# Changing an antibody against a phage-related DNA binding protein

The target is a phage-related DNA binding protein from Lactobacillales, possibly just one domain of it: MLVNLINEKKNKKITSKQIANLLNTREATISDKLNGKSRFSFDEAITIQKVFFPEYKLEYLFKHDE

The starting antibody Fv, with heavy and light chains each numbered sequentially, is: VH: QVQLKQSGPGLVAPSQSLSITCTVSGFSMKYYSVSWVRQPPGKGLEWLGVIDNNGDTDYNSALKSRLTISKDNSKSQVFLKMNSLQSEDTARYYCASSVSGLRRLDYWGQGTSVTVSA VL: DVLMTQSPLSLPVSLGDQASISCRSSQSLVDDDGFDNLEWYLQKPGQSPKLLIYKADVRRSGVPNRFSGSGSGTDFTLKISRVEAEDLGVYYCFQTRQAPLTFGGGTKLEIK

Computed backbone of the complex, before any changes:
Amino acid sequence: MLVNLINEKKNKKITSKQIANLLNTREATISDKLNGKSRFSFDEAITIQKVFFPEYKLEYLFKHDE
Amino acid sequence: QVQLKQSGPGLVAPSQSLSITCTVSGFSMKYYSVSWVRQPPGKGLEWLGVIDNNGDTDYNSALKSRLTISKDNSKSQVFLKMNSLQSEDTARYYCASSVSGLRRLDYWGQGTSVTVSA
Amino acid sequence: DVLMTQSPLSLPVSLGDQASISCRSSQSLVDDDGFDNLEWYLQKPGQSPKLLIYKADVRRSGVPNRFSGSGSGTDFTLKISRVEAEDLGVYYCFQTRQAPLTFGGGTKLEIK
Repeated sequence: MLVNLINEKKNKKITSKQIANLLNTREATISDKLNGKSRFSFDEAITIQKVFFPEYKLEYLFKHDE
Repeated sequence: QVQLKQSGPGLVAPSQSLSITCTVSGFSMKYYSVSWVRQPPGKGLEWLGVIDNNGDTDYNSALKSRLTISKDNSKSQVFLKMNSLQSEDTARYYCASSVSGLRRLDYWGQGTSVTVSA
Repeated sequence: DVLMTQSPLSLPVSLGDQASISCRSSQSLVDDDGFDNLEWYLQKPGQSPKLLIYKADVRRSGVPNRFSGSGSGTDFTLKISRVEAEDLGVYYCFQTRQAPLTFGGGTKLEIK
């Protein structure tokens, strides 16, 4: 579970739908990746950070809770 | 940092066309949408339309028949074209941008003053 | 189309005063995710508009905390707790719930 990304997403009122549109994928796929059921690729993680969270470090946002 | 710089004519004859270019730097147009907004002298703001990161457009229905928004991602340019200009189209025209899908206007160009006169 | 109504049209203040600007929409601005699609912009004289607040109450990064947004549905308020000279200009609300996207008529914040 990507606890930091989920929290910062909430603080900015960014939806899983908006991330799915950015990555040209389905909202369910984003939900699975946020919850740790599957993983974001490195390119996906960089794109999310660069576009929505440029003020945060990549390692902070994509730290797995475990 | 994100910057939007505008170019285009300042004076246009009635019934002619307006073309304004918005040149974007500091972000990839693959992720950002660009909107156009105008402001008649001494009046409020009017949203004209948007082109998203995929090239899909949405227009103010009142102006849709006269309005074309297009882009060239390789040149980082977005274009506004408006046909059949009348005196009521005299305004400062802005381009503004944000991450595609947010619909907010995070970054604004300096504006292009357009006067329609005989 | 969603009609956006601002009041007052002009708001004379002294520096250091609290200011309050109202915006009402003809339709609910709440989206399917439960967020109010309402924004506040400031246009200082001779400048382009600048985004202050989005989603009704989220300050854009770099906006002073003396600016706050509140409200939900159709009724929204922008408050400035202590007006400074740099805050003077015209404030616009803007709805992004439904195309065409529409601005309010503006509220001019000016010195008494």

All structures and binding effects here are computed and would need testing at the bench.

## The heavy and light CDR loops

Round 1 makes two changes, heavy G101V and light T96S. In this variant, the binder's predicted hold on the target is weaker, so the starting design remains the reference, the best design so far. Heavy G101 in CDR-H3 only grazes target Q18, and light T96 in CDR-L3 has no regular contact. Branched valine may restrict the loop, but the variant cannot be placed reliably enough to tell.

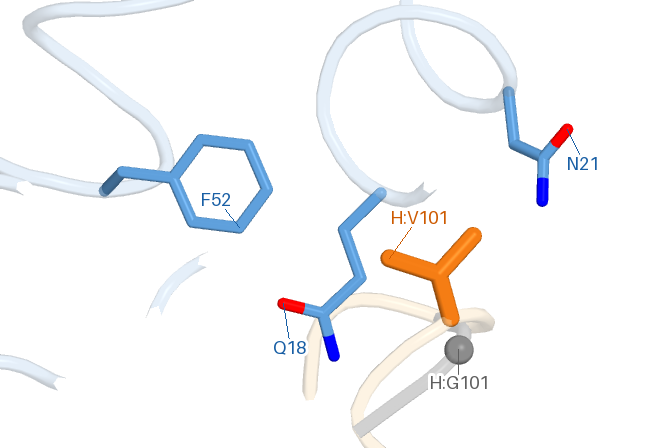
Heavy G101V near target Q18, N21 and F52, with the old side chain gray, the new one orange and target residues blue. Dashes in these pictures mark polar contacts in a single prediction; only those that persist from model to model count as bonds in the text.

Round 2 pairs heavy M29L with light F35N. Against the target, the variant is predicted to perform worse than the reference. Heavy M29 in CDR-H1 makes no consistent contact, whereas light F35 in CDR-L1 rests against target K13. A lysine's hydrocarbon stem suits an aromatic ring, and small, polar asparagine probably covers it poorly, though the new binding geometry is uncertain.

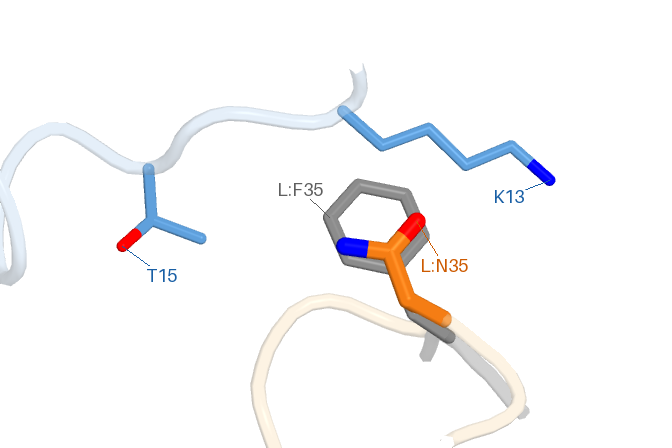
Light F35N with target K13 and T15, overlaid on the earlier design's pose.

Round 3 combines heavy Y31V with light D33N and D57G. Taken together, they appear to disfavor binding in the model. Heavy Y31 in CDR-H1 lies against target L22 and T47, light D33 in CDR-L1 brushes target T15 and K17, and light D57 in CDR-L2 forms a salt bridge with target K13. The variant gives up a ring and two negative charges beside a lysine-rich surface. Any of these losses could matter, and no dependable pose emerges.

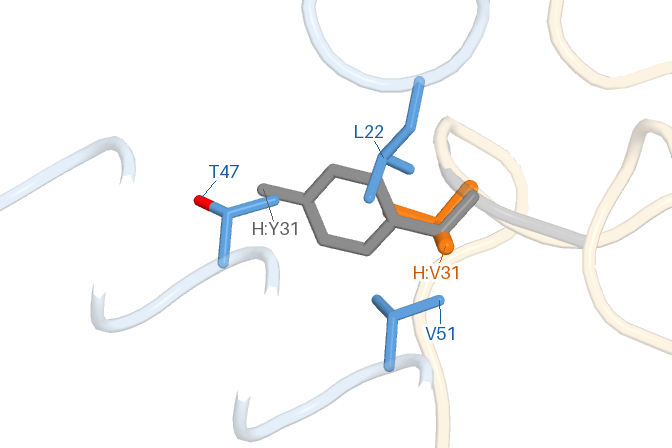
Heavy Y31V with target L22, T47 and V51, overlaid on the earlier design's pose.

Round 4 tries heavy Y32R and light D57S. The model says they weaken the interface, and it leaves the variant's placement unresolved. Heavy Y32 in CDR-H1 just reaches target V51. Serine at light 57, like glycine, cannot form the salt bridge to target K13, a plausible cost shared with the previous round.

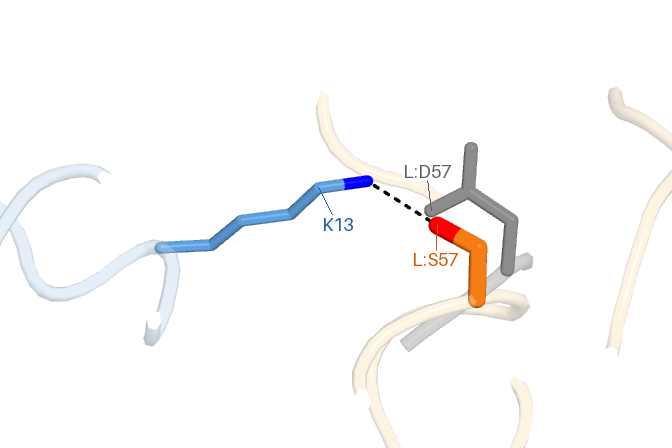
Light D57S beside target K13.

Round 5 introduces light F35G and V58Y. The variant is expected to bind the target worse. In the reference, both light F35 and light V58, in CDR-L2, press against target K13. Removing one side chain and enlarging the other may spoil that fit, although the new arrangement is unclear.

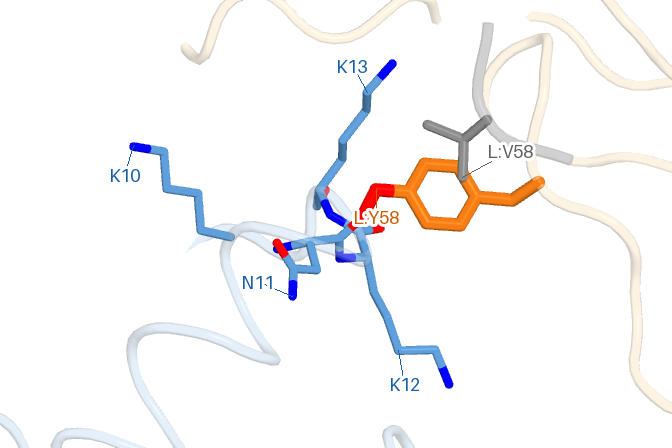
Light V58Y near target K10, N11, K12 and K13.

## The heavy chain and the target's helices

Round 6 brings heavy Y31R and L102F. Judged against the reference, they confer diminished predicted binding. Heavy Y31 covers target L22 and T47, while heavy L102 in CDR-H3 meets target Q18 and F52. Arginine puts a charge on a largely nonpolar patch, and phenylalanine needs more room than leucine. Without a trustworthy pose, both explanations are tentative.

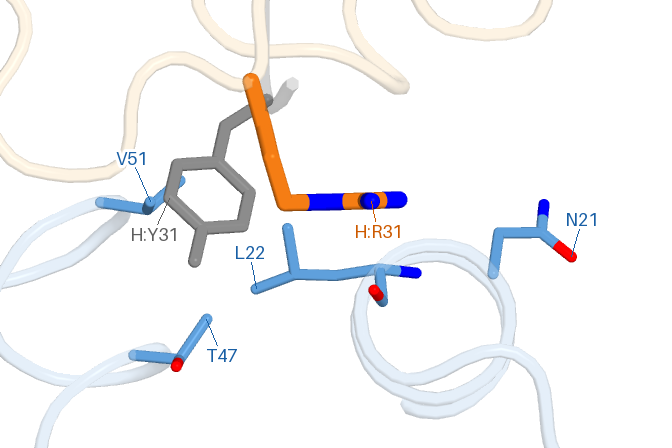
Heavy Y31R with target N21, L22, T47 and V51, overlaid on the earlier design's pose.

Round 7 combines heavy Y31R with light F35Y. The binder's computed hold on the target is weaker, and its position is uncertain. Light 35 retains a ring that could cover target K13, so suspicion falls more on replacing the heavy-chain tyrosine beside target L22 and T47.

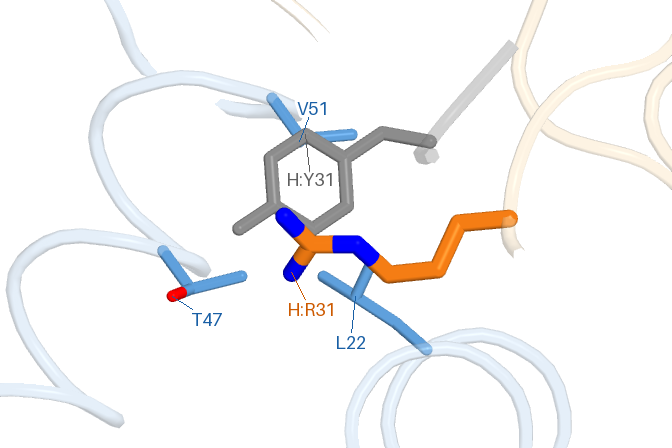
Heavy Y31R near target L22, T47 and V51.

Round 8 makes heavy G101Q and light Y54F. Against the target, this variant is predicted to perform better and becomes the reference. Where glycine scarcely reached target Q18, heavy Q101 makes a hydrogen bond involving backbone. Glutamine is unbranched near the main chain and has a polar tip, which may suit this spot better than valine. Light 54, a framework position, skims target K12 with either ring. Elsewhere, heavy L102 loses its contact with target Q18, and heavy R104 comes near the similarly charged target K12. The new bond is a plausible source of the gain, but neither change is tested alone.

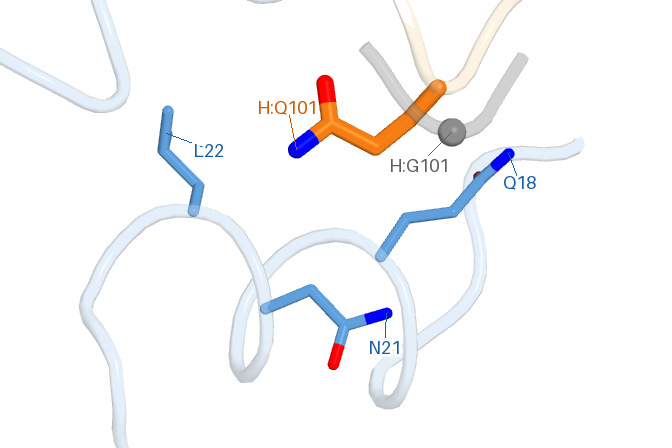
Heavy G101Q beside target Q18, N21 and L22.

Round 9 tries heavy Y32L with light F35N and Q98D. As a set, they appear to disfavor binding strongly in the model, which finds no convincing pose. Heavy Y32 lightly contacts target K50 and V51, and light Q98 in CDR-L3 has no lasting contact. Losing the light F35 ring against target K13 is a likely contributor, as in round 2.

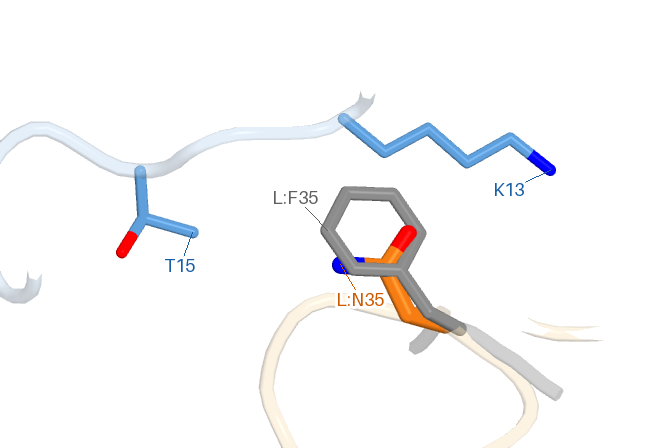
Light F35N near target K13 and T15.

Round 10 pairs heavy Y32W with light D33Y. The model says they greatly weaken the interface. Both original residues sit at its margin, heavy Y32 by target K50 and V51 and light D33 by target T15. Larger rings might crowd these edges, but such faint contacts and an unsettled pose leave the size of the drop unexplained.

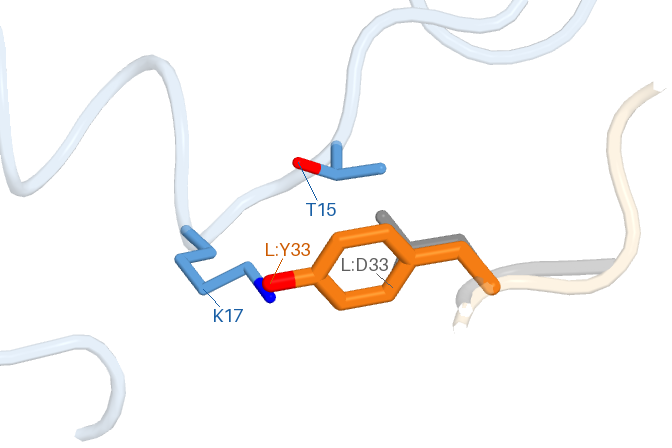
Light D33Y with target T15 and K17, overlaid on the earlier design's pose.

Round 11 makes heavy Y31F and light D33N. The variant is expected to bind far worse and has no reliable placement. Heavy Y31 now contacts target L22, T47 and V51, and light D33 grazes target T15. Both changes nearly preserve shape, which suggests that the tyrosine hydroxyl, the aspartate charge or both matter.

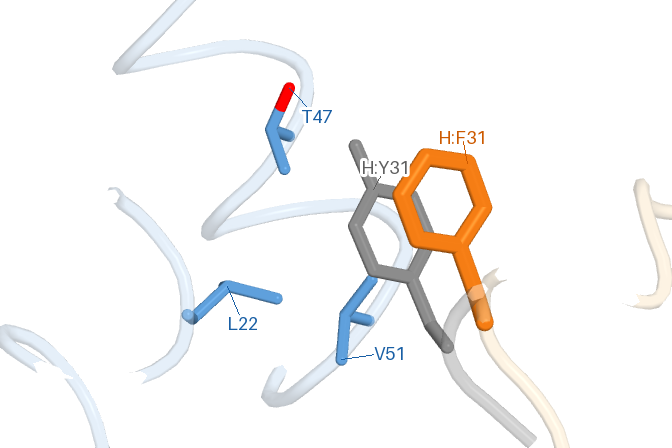
Heavy Y31F with target L22, T47 and V51, overlaid on the earlier design's pose.

## The light chain around target K12 and K13

Round 12 combines heavy F27L and light F35Y. Judged against the reference, they confer improved predicted binding, and both carry forward. Heavy 27 in CDR-H1 has no regular target contact before or after. Light Y35 keeps the contact with target K13 and extends to target T15, while heavy L102 regains target Q18. The broader coverage may help. Light F35Y also appeared in round 7, so this result adds to the suspicion of heavy Y31R there.

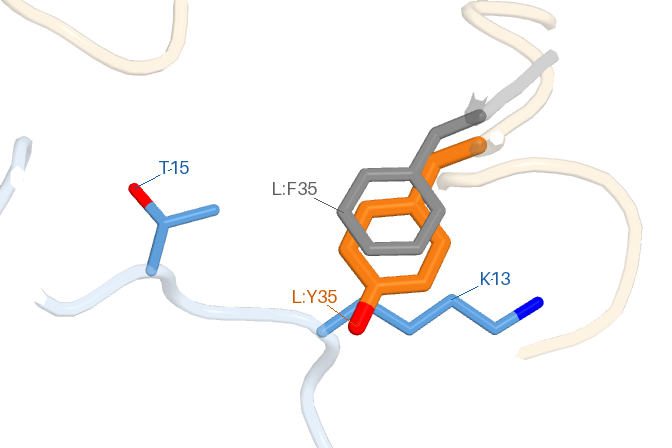
Light F35Y beside target K13 and T15.

Round 13 reverts light 54 with F54Y and adds light S61R. The binder's modelled hold on the target is weaker. Light F54 sits snugly against target K12 in the current reference, whereas tyrosine only skims it. Light 61 in CDR-L2 contacts target E55 as either serine or arginine, with no salt bridge appearing. The looser fit at target K12 may account for the loss.

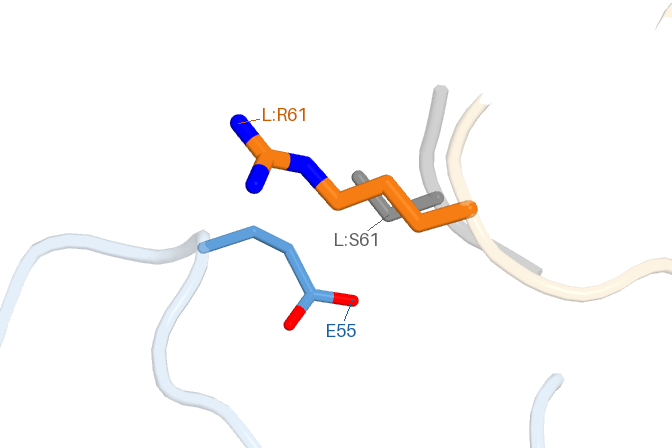
Light S61R beside target E55.

Round 14 makes heavy R104Y with light Y35F and S61R. Against the target, the variant is predicted to perform better, and it takes over as the reference. Heavy R104 in CDR-H3 was close to target K12. Tyrosine has no consistent contact there but removes that likely repulsion. Light R61 now touches target P54 as well as E55, although it brings its own positive charge near target K12. The restored light F35 keeps target K13 and gives up T15, and heavy L102 again loses target Q18. Since light S61R features in both a loss and a gain, its own contribution remains open.

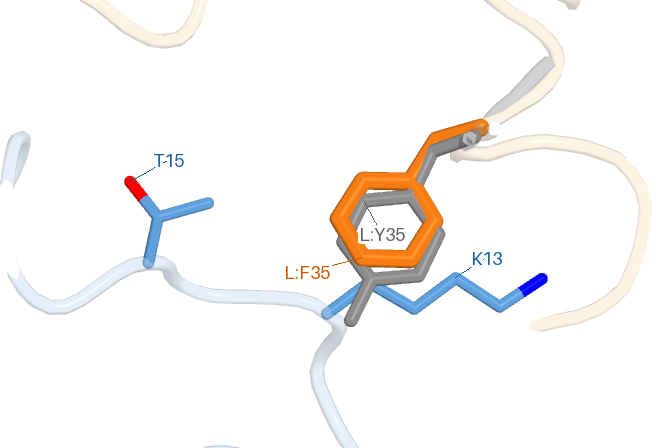
Light Y35F beside target K13 and T15.

Round 15 tries heavy Y32N and light F54V. Together, they appear to disfavor binding sharply in the prediction. Heavy Y32 brushes target K50 and V51, and light F54 only brushes target K12 in this reference. The rings may support the neighboring loops more than they grip the target, though the variant's pose is too uncertain to show it.

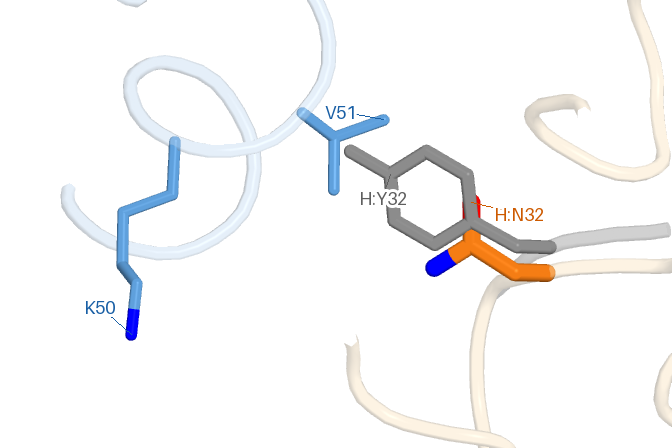
Heavy Y32N near target K50 and V51.

## CDR-H3 and the neighboring light-chain loops

Round 16 introduces heavy S98G and light R60Y. The model says they strengthen the interface, making this the new reference. Neither heavy 98 in CDR-H3 nor light 60 in CDR-L2 has a stable target contact, before or after. However, heavy Q101 recovers a backbone hydrogen bond to target Q18, absent from the preceding reference, and nestles against that residue. The effect is probably indirect: glycine may let the loop settle, and removing arginine reduces positive charge near a lysine-rich surface.

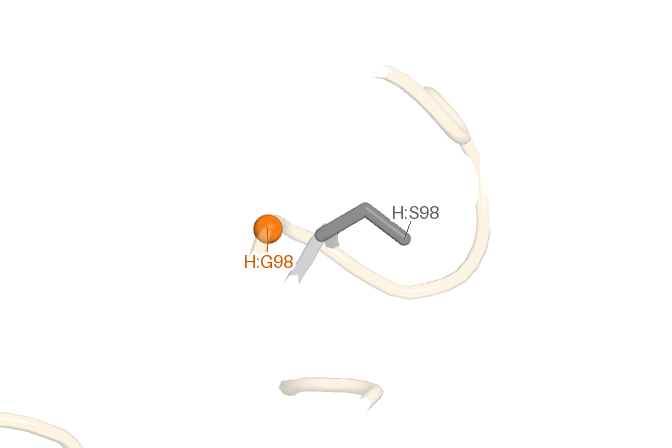
Heavy S98G, with no target residue close enough to be drawn.

Round 17 makes light D33S and F35P. The variant is expected to bind the target far worse. Light D33 now sits firmly against target T15, which serine hardly reaches. Proline still contacts target K13, but light K55 in CDR-L2 loses its backbone hydrogen bond to that lysine and bonds to target Q18 instead. Proline's constrained backbone may disturb the arrangement around target K13.

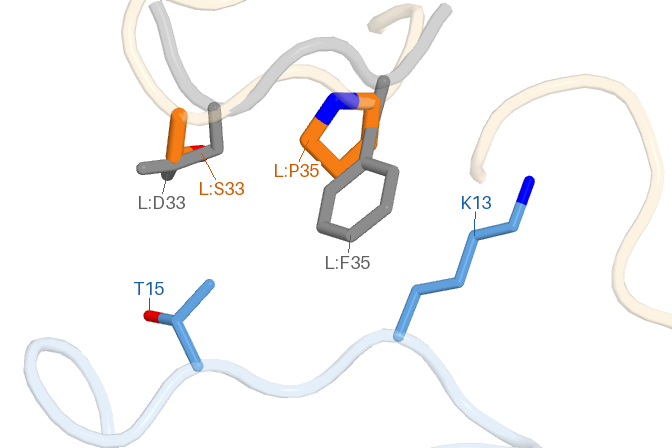
Light F35P and D33S near target K13 and T15.

Round 18 pairs heavy L102F with light V58T. Judged against the reference, they confer greatly diminished predicted binding. Heavy F102 reaches target I14 and Q18 as well as F52, but heavy Q101 loses its backbone hydrogen bond to target Q18. Light T58 trades valine's close fit on target K13 for glancing contacts with target N11, K12 and K13. Light R61 no longer sits near target K12, yet neither that relief nor the ring's wider reach appears to offset the losses.

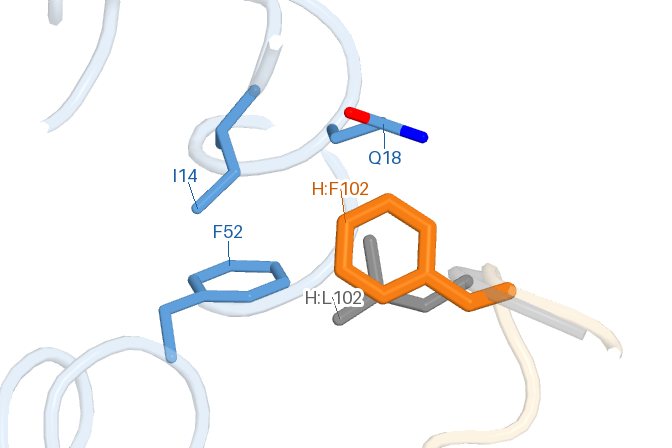
Heavy L102F among target I14, Q18 and F52.

## What the target wants from a binder

The best design comes from round 16. It has a confidently modelled interface and is predicted to bind far better than the start. It carries heavy F27L, S98G, G101Q and R104Y, with light Y54F, R60Y and S61R.

Its sequence is: VH: QVQLKQSGPGLVAPSQSLSITCTVSGLSMKYYSVSWVRQPPGKGLEWLGVIDNNGDTDYNSALKSRLTISKDNSKSQVFLKMNSLQSEDTARYYCASGVSQLRYLDYWGQGTSVTVSA VL: DVLMTQSPLSLPVSLGDQASISCRSSQSLVDDDGFDNLEWYLQKPGQSPKLLIFKADVRYRGVPNRFSGSGSGTDFTLKISRVEAEDLGVYYCFQTRQAPLTFGGGTKLEIK

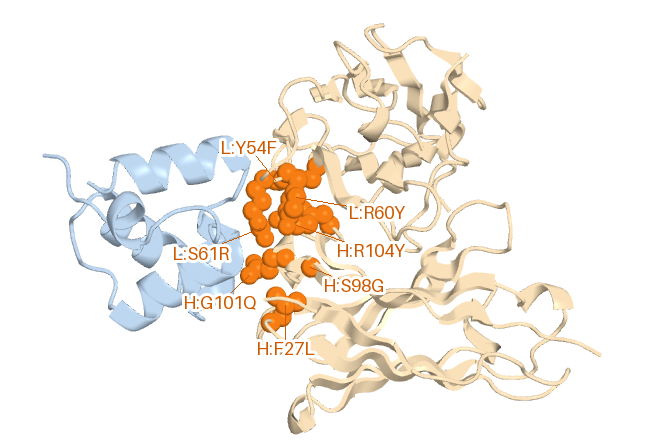
The whole final complex, with the target pale blue, the binder pale orange and side chains that differ from the start as orange spheres.

Every round combines changes, so preferences at single positions are inferences. The predictions favor enclosing target K13 with an aromatic ring at light 35, valine at light 58, an acidic partner at light 57 and a backbone hydrogen bond from light K55. Nearby, they favor light D33 against target T15 and light F54 against target K12, with light R61 accommodated by target P54 and E55.

On the helices, they favor tyrosine at heavy 31 over target L22, T47 and V51, and modest aliphatic side chains at heavy V99, against target V51 and F52, and heavy L102, against target F52. Polar glutamine at heavy 101 supplies hydrogen bonds to target Q18.

The predictions argue against removing the acids at light 33 and 57, putting a nonaromatic residue at light 35, enlarging heavy 102, or replacing heavy Y31 or Y32, however slight the latter's contacts look. Shedding positive charge at heavy 104 and light 60 accompanies predicted gains, though light R61 shows that a positive charge can be tolerated near target K12.